Client: The target is a DUF4180 domain-containing protein from Cytophagales: MNHSLHNINGQVIAELHANGTIIRDAQQFLEIMMNLPADKMVIHQACIDESFFDLRSGLAGEILQKVVNYSRQLGIVGDFSSYESKSLRDFIRESNKSNTVVFVSTLGDALKRLSA

The starting nanobody, numbered sequentially, is: EVQLVESGGRLVRTGGSLRLSCAASGRTSSIKDYGWFRQAPGKEREVVAAINAANGNTWHADFVKGRFTISRDNAKNTVYLQMNSLKPEDTAVYYCAARASIGSSGLVEVYWGQGTQVTVSS

Structure prediction before any mutation:
Amino acid sequence: MNHSLHNINGQVIAELHANGTIIRDAQQFLEIMMNLPADKMVIHQACIDESFFDLRSGLAGEILQKVVNYSRQLGIVGDFSSYESKSLRDFIRESNKSNTVVFVSTLGDALKRLSA
Amino acid sequence: EVQLVESGGRLVRTGGSLRLSCAASGRTSSIKDYGWFRQAPGKEREVVAAINAANGNTWHADFVKGRFTISRDNAKNTVYLQMNSLKPEDTAVYYCAARASIGSSGLVEVYWGQGTQVTVSS
């Protein structure tokens, strides 16, 4: 699994690197989560299938369930400002109230949130 | 360190059952998760089932749901895969994996067993 490790405030965070979309369902996400050498992980928006951002697909709910059930933390780095769905914006806002799953615009912000 | 030893793989007939075992030793108190993976000839390794070592929550891949069950005996540090209604497409080397924490930083090590062969004949 291609990744970088970041050590911020004594916390190790794995940043996933991929060429294009490699997470198309919850099984692929679990495989990645089980293979990374850290409990805290960052993925970039381009690595995850666009259906994640359509809440009707169920993919976001399934992935967040895996993060919670396995006591992990996840940062998703990307640009979410173009999504017009109210339910998606509400979902992102609610998720950002904690540090379990955060949606941020930069790697630096993700690393700050996951190391707090 | 953590060592994992799989056992129980053998030849079985279609429709048969088999239980795989994965005995963990070493720093087993640091293990956070176990998983069963399989790899068929010419295919990529794929996750079959997983179990959270702390709360016992399990997950099973759709292609084995209803047929395979992961479980754990906490006292023996052993994880099992009960395999029922076996099909020829279940033929693979099955690997046990464990993710163990290193200190409090969130760093984990991933340990693998050497694998056990399951062959399902038609």
């Amino acid at each position: 699994m291609n990744h970088s490790l970041h050590n911020i405030n004594g916390q190790v965070i794995a940043e996933l690197h991929a060429n294009g979309t490699i997470i198309r369902d919850a099984q692929q996400f679990l495989e990645i989560m089980m293979n990374l050498p850290a409990d805290k992980m960052v993925i970039h928006q381009a690595c995850i299938d666009e259906s994640f951002f359509d809440l009707r697909s169920g993919l976001a709910g399934e992935i967040l369930q895996k993060v919670v059930n396995y006591s992990r933390q996840l940062g998703i780095v990307g640009d979410f400002s173009s999504y017009e769905s109210k339910s998606l914006r509400d979902f992102i806002r609610e998720s950002n109230k904690s540090n379990t799953v955060v949606f941020v615009s930069t790697l630096g912000d993700a690393l700050k949130r996951l190391s707090a | 360190e953590v060592q994992l030893v799989e056992s129980g793989g053998r030849l079985v007939r279609t429709g048969g059952s088999l239980r795989l075992s994965c005995a963990a030793s070493g720093r087993t108190s640091s293990i956070k998760d176990y998983g069963w993976f399989r790899q068929a000839p010419g295919k990529e390794r794929e996750v079959v089932a997983a179990i959270n070592a702390a709360n016992g929550n399990t997950w099973h891949a759709d292609f084995v749901k209803g047929r395979f069950t992961i479980s754990r005996d906490n006292a023996k540090n052993t994880v099992y895969l009960q395999m029922n209604s076996l099909k020829p497409e279940d033929t693979a080397v099955y690997y046990c994996a464990a993710r163990a924490s290193i200190g409090s930083s969130g760093l984990v090590e991933v340990y693998w067993g050497q694998g056990t062969q399951v062959t399902v004949s038609s």

Consultant: All structures and binding outcomes here are computed predictions, not measurements.

Client: True or false: the first trial, V108L, would cost the binder some binding.

Consultant: False; predicted binding improves greatly. The starting design has no reliable placement, whereas Leu108 in CDR3 forms a backbone hydrogen bond with target Pro37 and rests against Pro37, Ala38 and Asp39. Leucine's longer reach may suit this loop. This becomes the template, the design that subsequent substitutions build on.

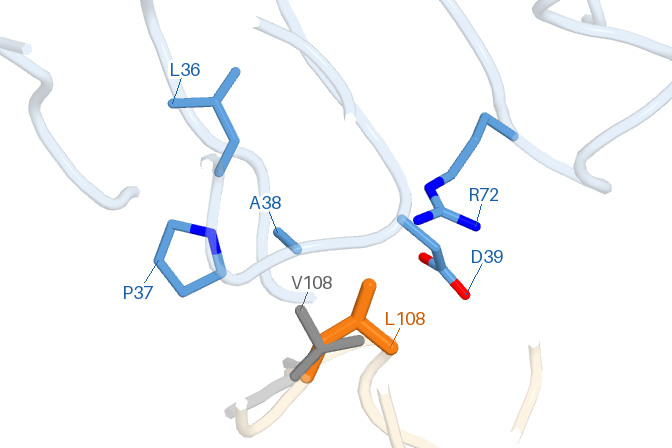
V108L beside target Leu36 to Asp39, with the old side chain gray, the new orange and target residues blue. Each close-up shows one of several predicted models, with close polar atoms joined by dashes; only those that persist from model to model count as bonds in the text.

Client: Pick the word for A53V+L108V binding: stronger or weaker?

Consultant: Weaker, by prediction. Binder Val108 keeps target Pro37 but loses Ala38 and Asp39, while position 53 makes no lasting contact either way. The shorter side chain at 108 is the likelier cause.

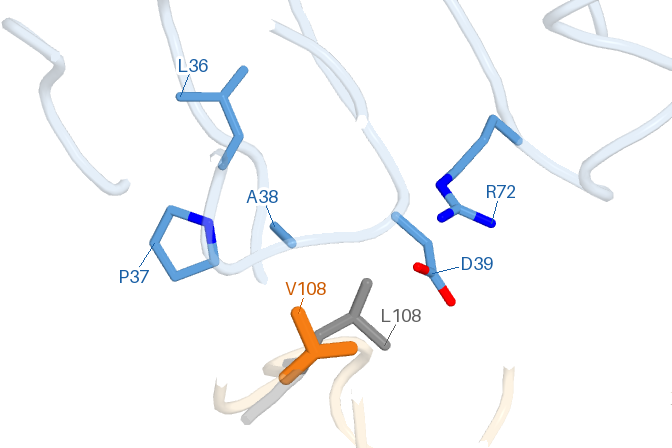
L108V beside target Pro37, Ala38 and Asp39.

Client: Would you expect D33E to help engagement?

Consultant: No, it should hinder it severely. Asp33 in CDR1 touches target Met34 and Tyr70 and forms a salt bridge with Arg72. Glutamate keeps the charge, yet no dependable complex emerges, suggesting that length matters.

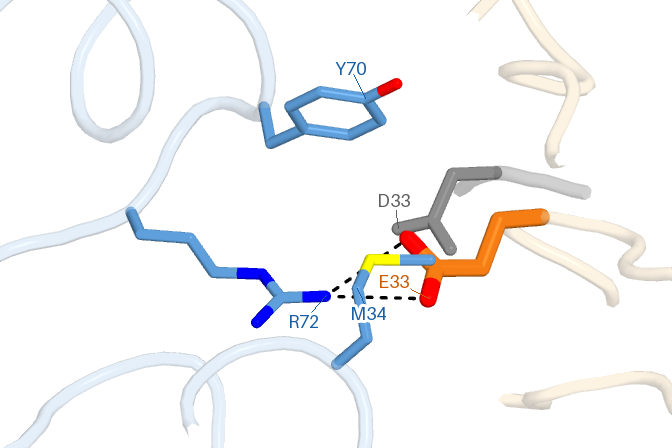
D33E near target Met34, Tyr70 and Arg72.

Client: How would you describe the impact of S105Y?

Consultant: Strongly negative, as modelled. Binder Ser105 pairs its backbone with target Val12; with tyrosine, the binder's placement becomes uncertain. The ring may not fit where the chains run so close.

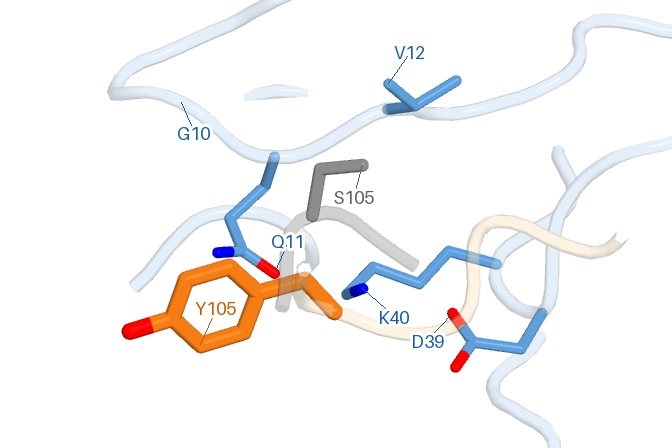
S105Y laid onto the template's pose, near target Gln11, Val12 and Lys40.

Client: True or false: N55Y+L108G would cost some binding.

Consultant: True, the predicted loss is large, with no convincing complex. Binder Asn55 only grazes target Asn69, while Leu108 covers the Pro37 loop. Glycine removes that cover and adds flexibility, though the tyrosine could also contribute.

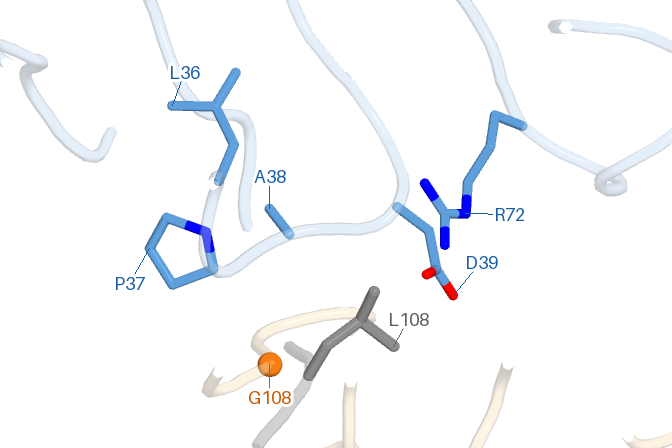
L108G beside target Pro37, Ala38 and Asp39.

Client: Is N57T+V110I binding stronger or weaker?

Consultant: Stronger, in the predictions, and this becomes the template. Thr57 in CDR2 stays against target Asn69 without asparagine's hydrogen bond, and binder Ile110 reaches target Asn35, where valine has no steady partner. Binder Lys32 and Ser105 also gain hydrogen bonds to target Ser71 and Lys40, respectively. Neither substitution can take sole credit.

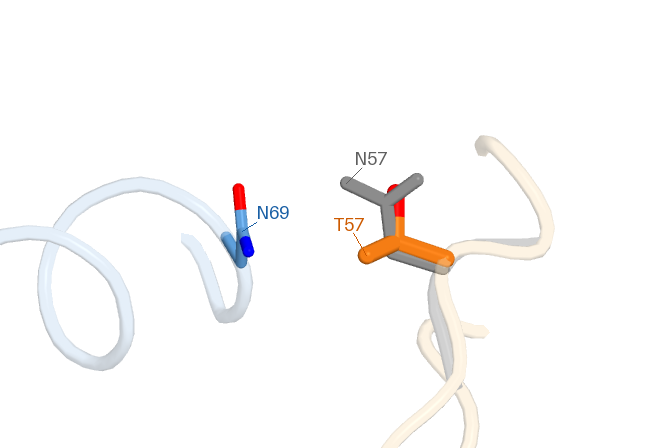
N57T beside target Asn69.

Client: Would you expect T57N+L108S to help?

Consultant: No, it should hinder engagement badly, leaving no reliable placement. Binder Thr57's contact with target Asn69 and Leu108's with the Pro37 loop are no longer assured. Since an earlier template accommodates Asn57, suspicion falls on serine.

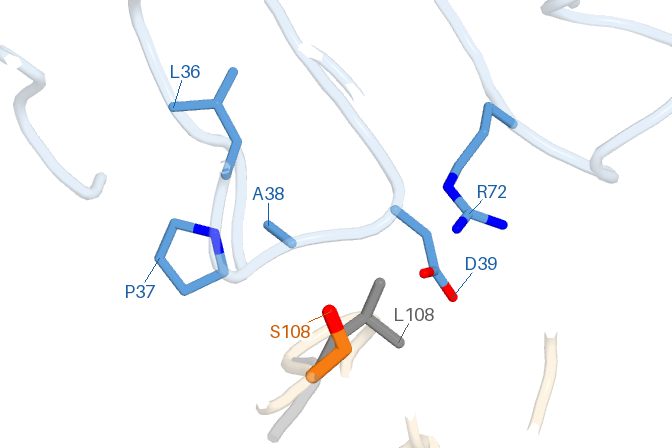
L108S beside target Pro37, Ala38 and Asp39.

Client: What is the impact of L108S alone?

Consultant: Strongly negative, by prediction. Serine by itself is enough to unsettle the complex, probably because a small polar side chain cannot replace leucine's packing along target Pro37 to Asp39.

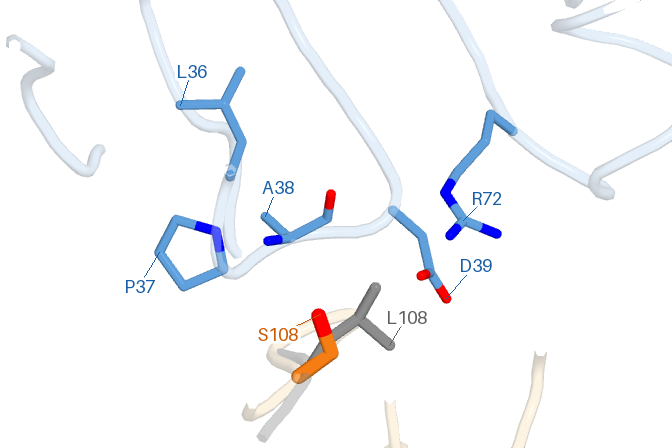
L108S near target Leu36 to Asp39 and Arg72.

Client: True or false: Y34D+L107P would cost some binding.

Consultant: True, predicted binding falls. Binder Leu107 lies against target Val12 and Pro37, but proline keeps only Val12 and may constrain CDR3. Binder Asp34 brushes target Met34, where tyrosine has no regular contact. New bonds from binder Arg99, including a salt bridge to target Asp39, apparently cannot compensate.

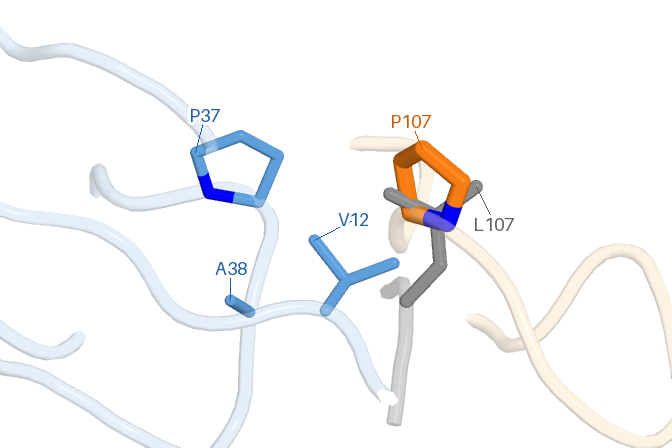
L107P near target Val12, Pro37 and Ala38.

Client: Stronger or weaker with L108V alone?

Consultant: Weaker, as computed. Valine retains the backbone bond to target Pro37 and touches Pro37 and Ala38, but no longer Asp39. The binder's hydrogen bonds to target Ser71 and Lys40 also disappear, although binder Arg99 gains a salt bridge to Asp39.

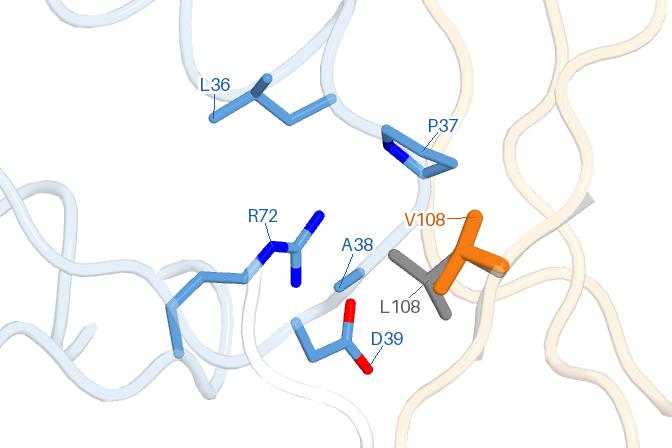
L108V near target Leu36 to Asp39 and Arg72.

Client: Would you expect T58A+L108A to help?

Consultant: No, it should hinder engagement greatly. Binder position 58 skims target Tyr70 either way. Ala108 keeps the backbone bond to target Pro37 but loses all of leucine's packing, suggesting that the bond alone is insufficient.

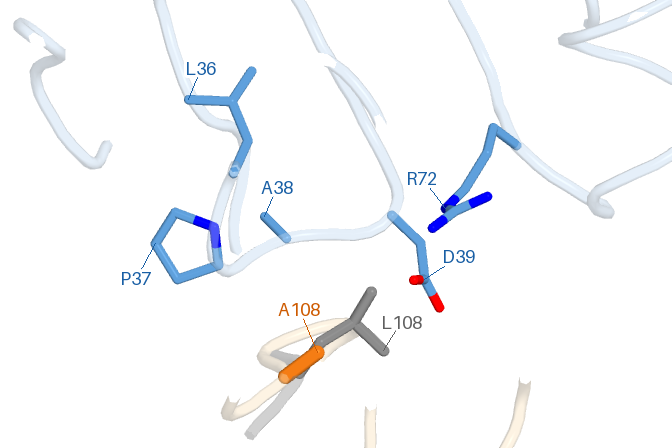
L108A beside target Pro37, Ala38 and Asp39.

Client: How would you describe the impact of G106Y?

Consultant: Very negative, in the predictions. Binder Gly106 makes a backbone hydrogen bond with target Asp39, and the tyrosine variant finds no trustworthy placement. That close approach may require glycine's small size or conformational freedom.

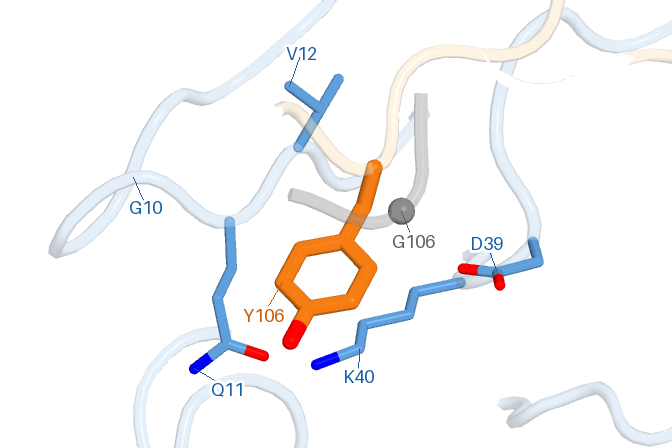
G106Y near target Val12, Asp39 and Lys40.

Client: True or false: L107N would cost some binding.

Consultant: True, and the predicted loss is large. Asparagine still touches target Val12 but gives up Pro37, and binder Ser105 loses its bond to target Lys40. A polar amide seems poorly suited to the nonpolar valine and proline.

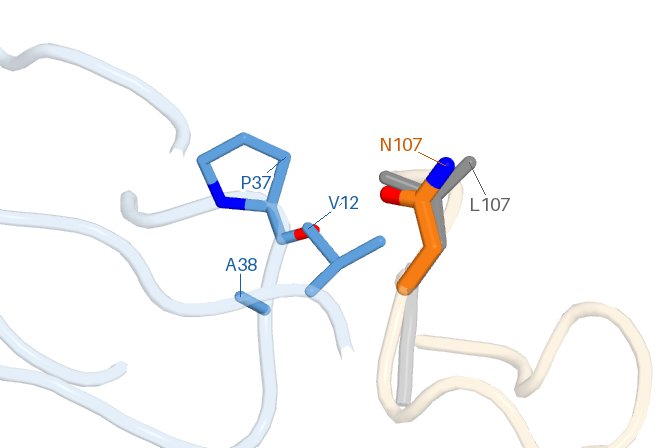
L107N near target Val12, Pro37 and Ala38.

Client: Pick the word for A54G+R99A: stronger or weaker?

Consultant: Stronger, as modelled, so this becomes the template. Binder position 54 has no consistent contact before or after. Arg99 in CDR3 touches target Met34 and bonds to its backbone, but sits near the similarly positive target Arg72, which Ala99 merely brushes. Binder Lys32 also leaves Arg72, so reduced repulsion is plausible, though neither substitution is isolated. Binder Val47 and Ala50 gain contact with target Gln27 and Met34, respectively, while binder Asp33 loses Met34 and Lys32 loses its bond to target Ser71.

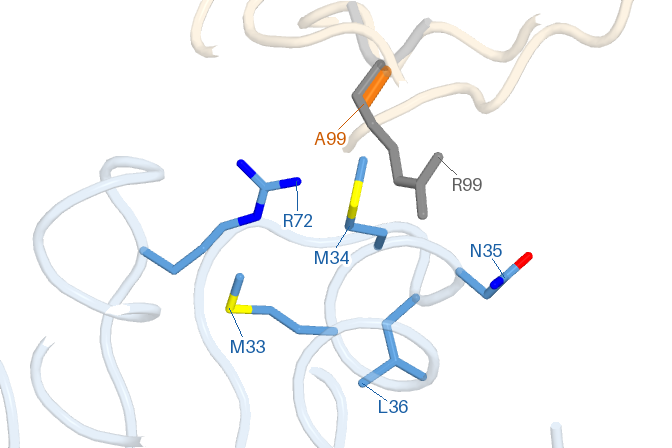
R99A near target Met34, Leu36 and Arg72.

Client: Would you expect L108V to help this template?

Consultant: No, it should hinder engagement severely. Valine keeps the same partners, target Pro37 to Asp39, so local contacts do not explain the drop. Elsewhere, binder Lys32 returns near target Arg72 and binder Ala50 loses target Met34, among other shifts.

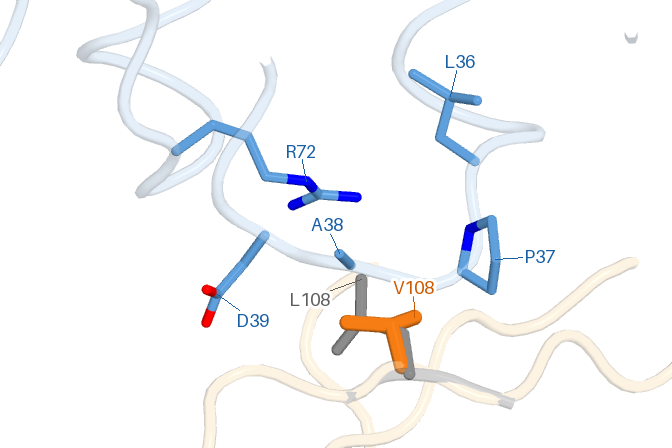
L108V beside target Pro37 to Asp39 and Arg72.

Client: What is the impact of S104R+L108I?

Consultant: Negative, by prediction. Binder position 104 only grazes target Gln11 with either residue, and Ile108 keeps leucine's partners. However, binder Val47 and Ala50 lose target Gln27 and Met34, and binder Lys32 approaches target Arg72. Isoleucine's branching might shift the fit, but the arginine could also be responsible.

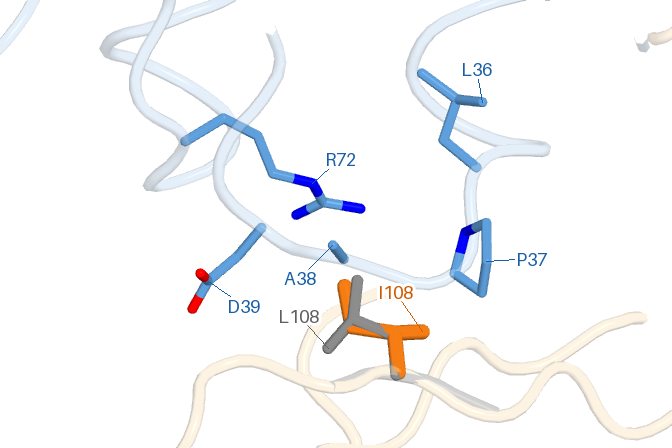
L108I beside target Pro37, Ala38 and Asp39.

Client: True or false: D33N+S104R would cost some binding.

Consultant: True, computed binding declines. Binder Asn33 stays against target Tyr70 but replaces the salt bridge to Arg72 with a hydrogen bond, while position 104 still just skims target Gln11. Losing the charge is a plausible cause, although Arg104 is never tried alone.

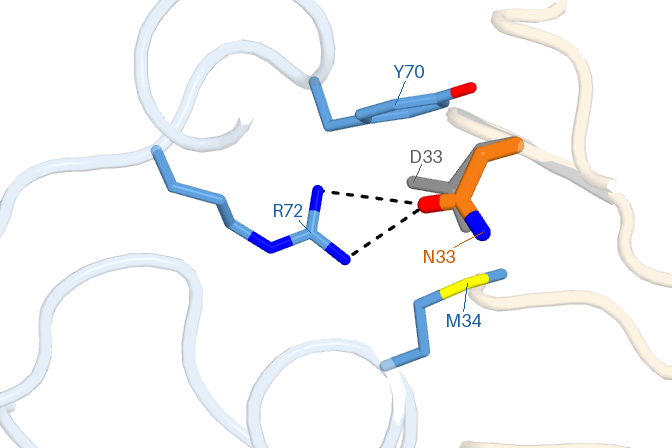
D33N near target Met34, Tyr70 and Arg72.

Client: Which design is best overall?

Consultant: The template carrying A54G+N57T+R99A+V108L+V110I, with a confidently modelled interface and far better predicted binding than the start: EVQLVESGGRLVRTGGSLRLSCAASGRTSSIKDYGWFRQAPGKEREVVAAINAGNGTTWHADFVKGRFTISRDNAKNTVYLQMNSLKPEDTAVYYCAAAASIGSSGLLEIYWGQGTQVTVSS

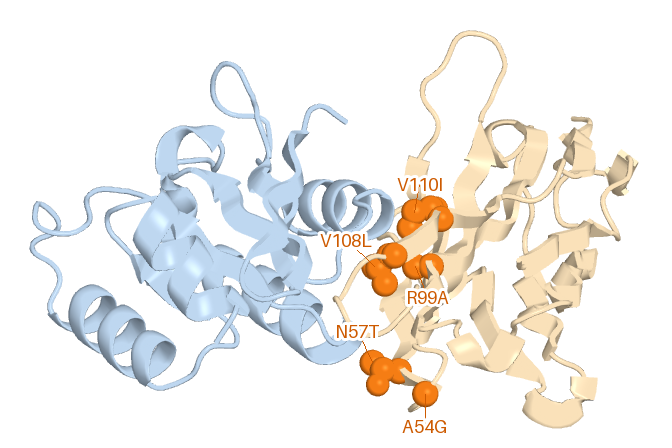
The whole final complex, with the target pale blue, the binder pale orange and side chains that differ from the start as orange spheres.

Client: What does this target want from a binder?

Consultant: The predictions favor a CDR3 whose backbone pairs with the target's: binder Ser105 with Val12, Gly106 with Asp39 and Leu108 with Pro37. They prefer small residues at 105 and 106, nonpolar leucine at 107, and leucine over every alternative tried at 108. They also favor a short acidic side chain at binder position 33, facing target Arg72.

Along the target's helices, binder Val47 meets Gln27 and Glu31, Ala50 meets Met34 and Tyr70, Asn52 and Thr57 meet Asn69, and Trp59 covers Gln27, Leu30 and Lys66. Of those binder positions only 57 is varied, so the others' preferences remain untested.

The predictions argue against bulk at binder positions 105 and 106, a polar residue at 107, smaller residues at 108, a longer acid at 33 and, more tentatively, positive charge near target Arg72.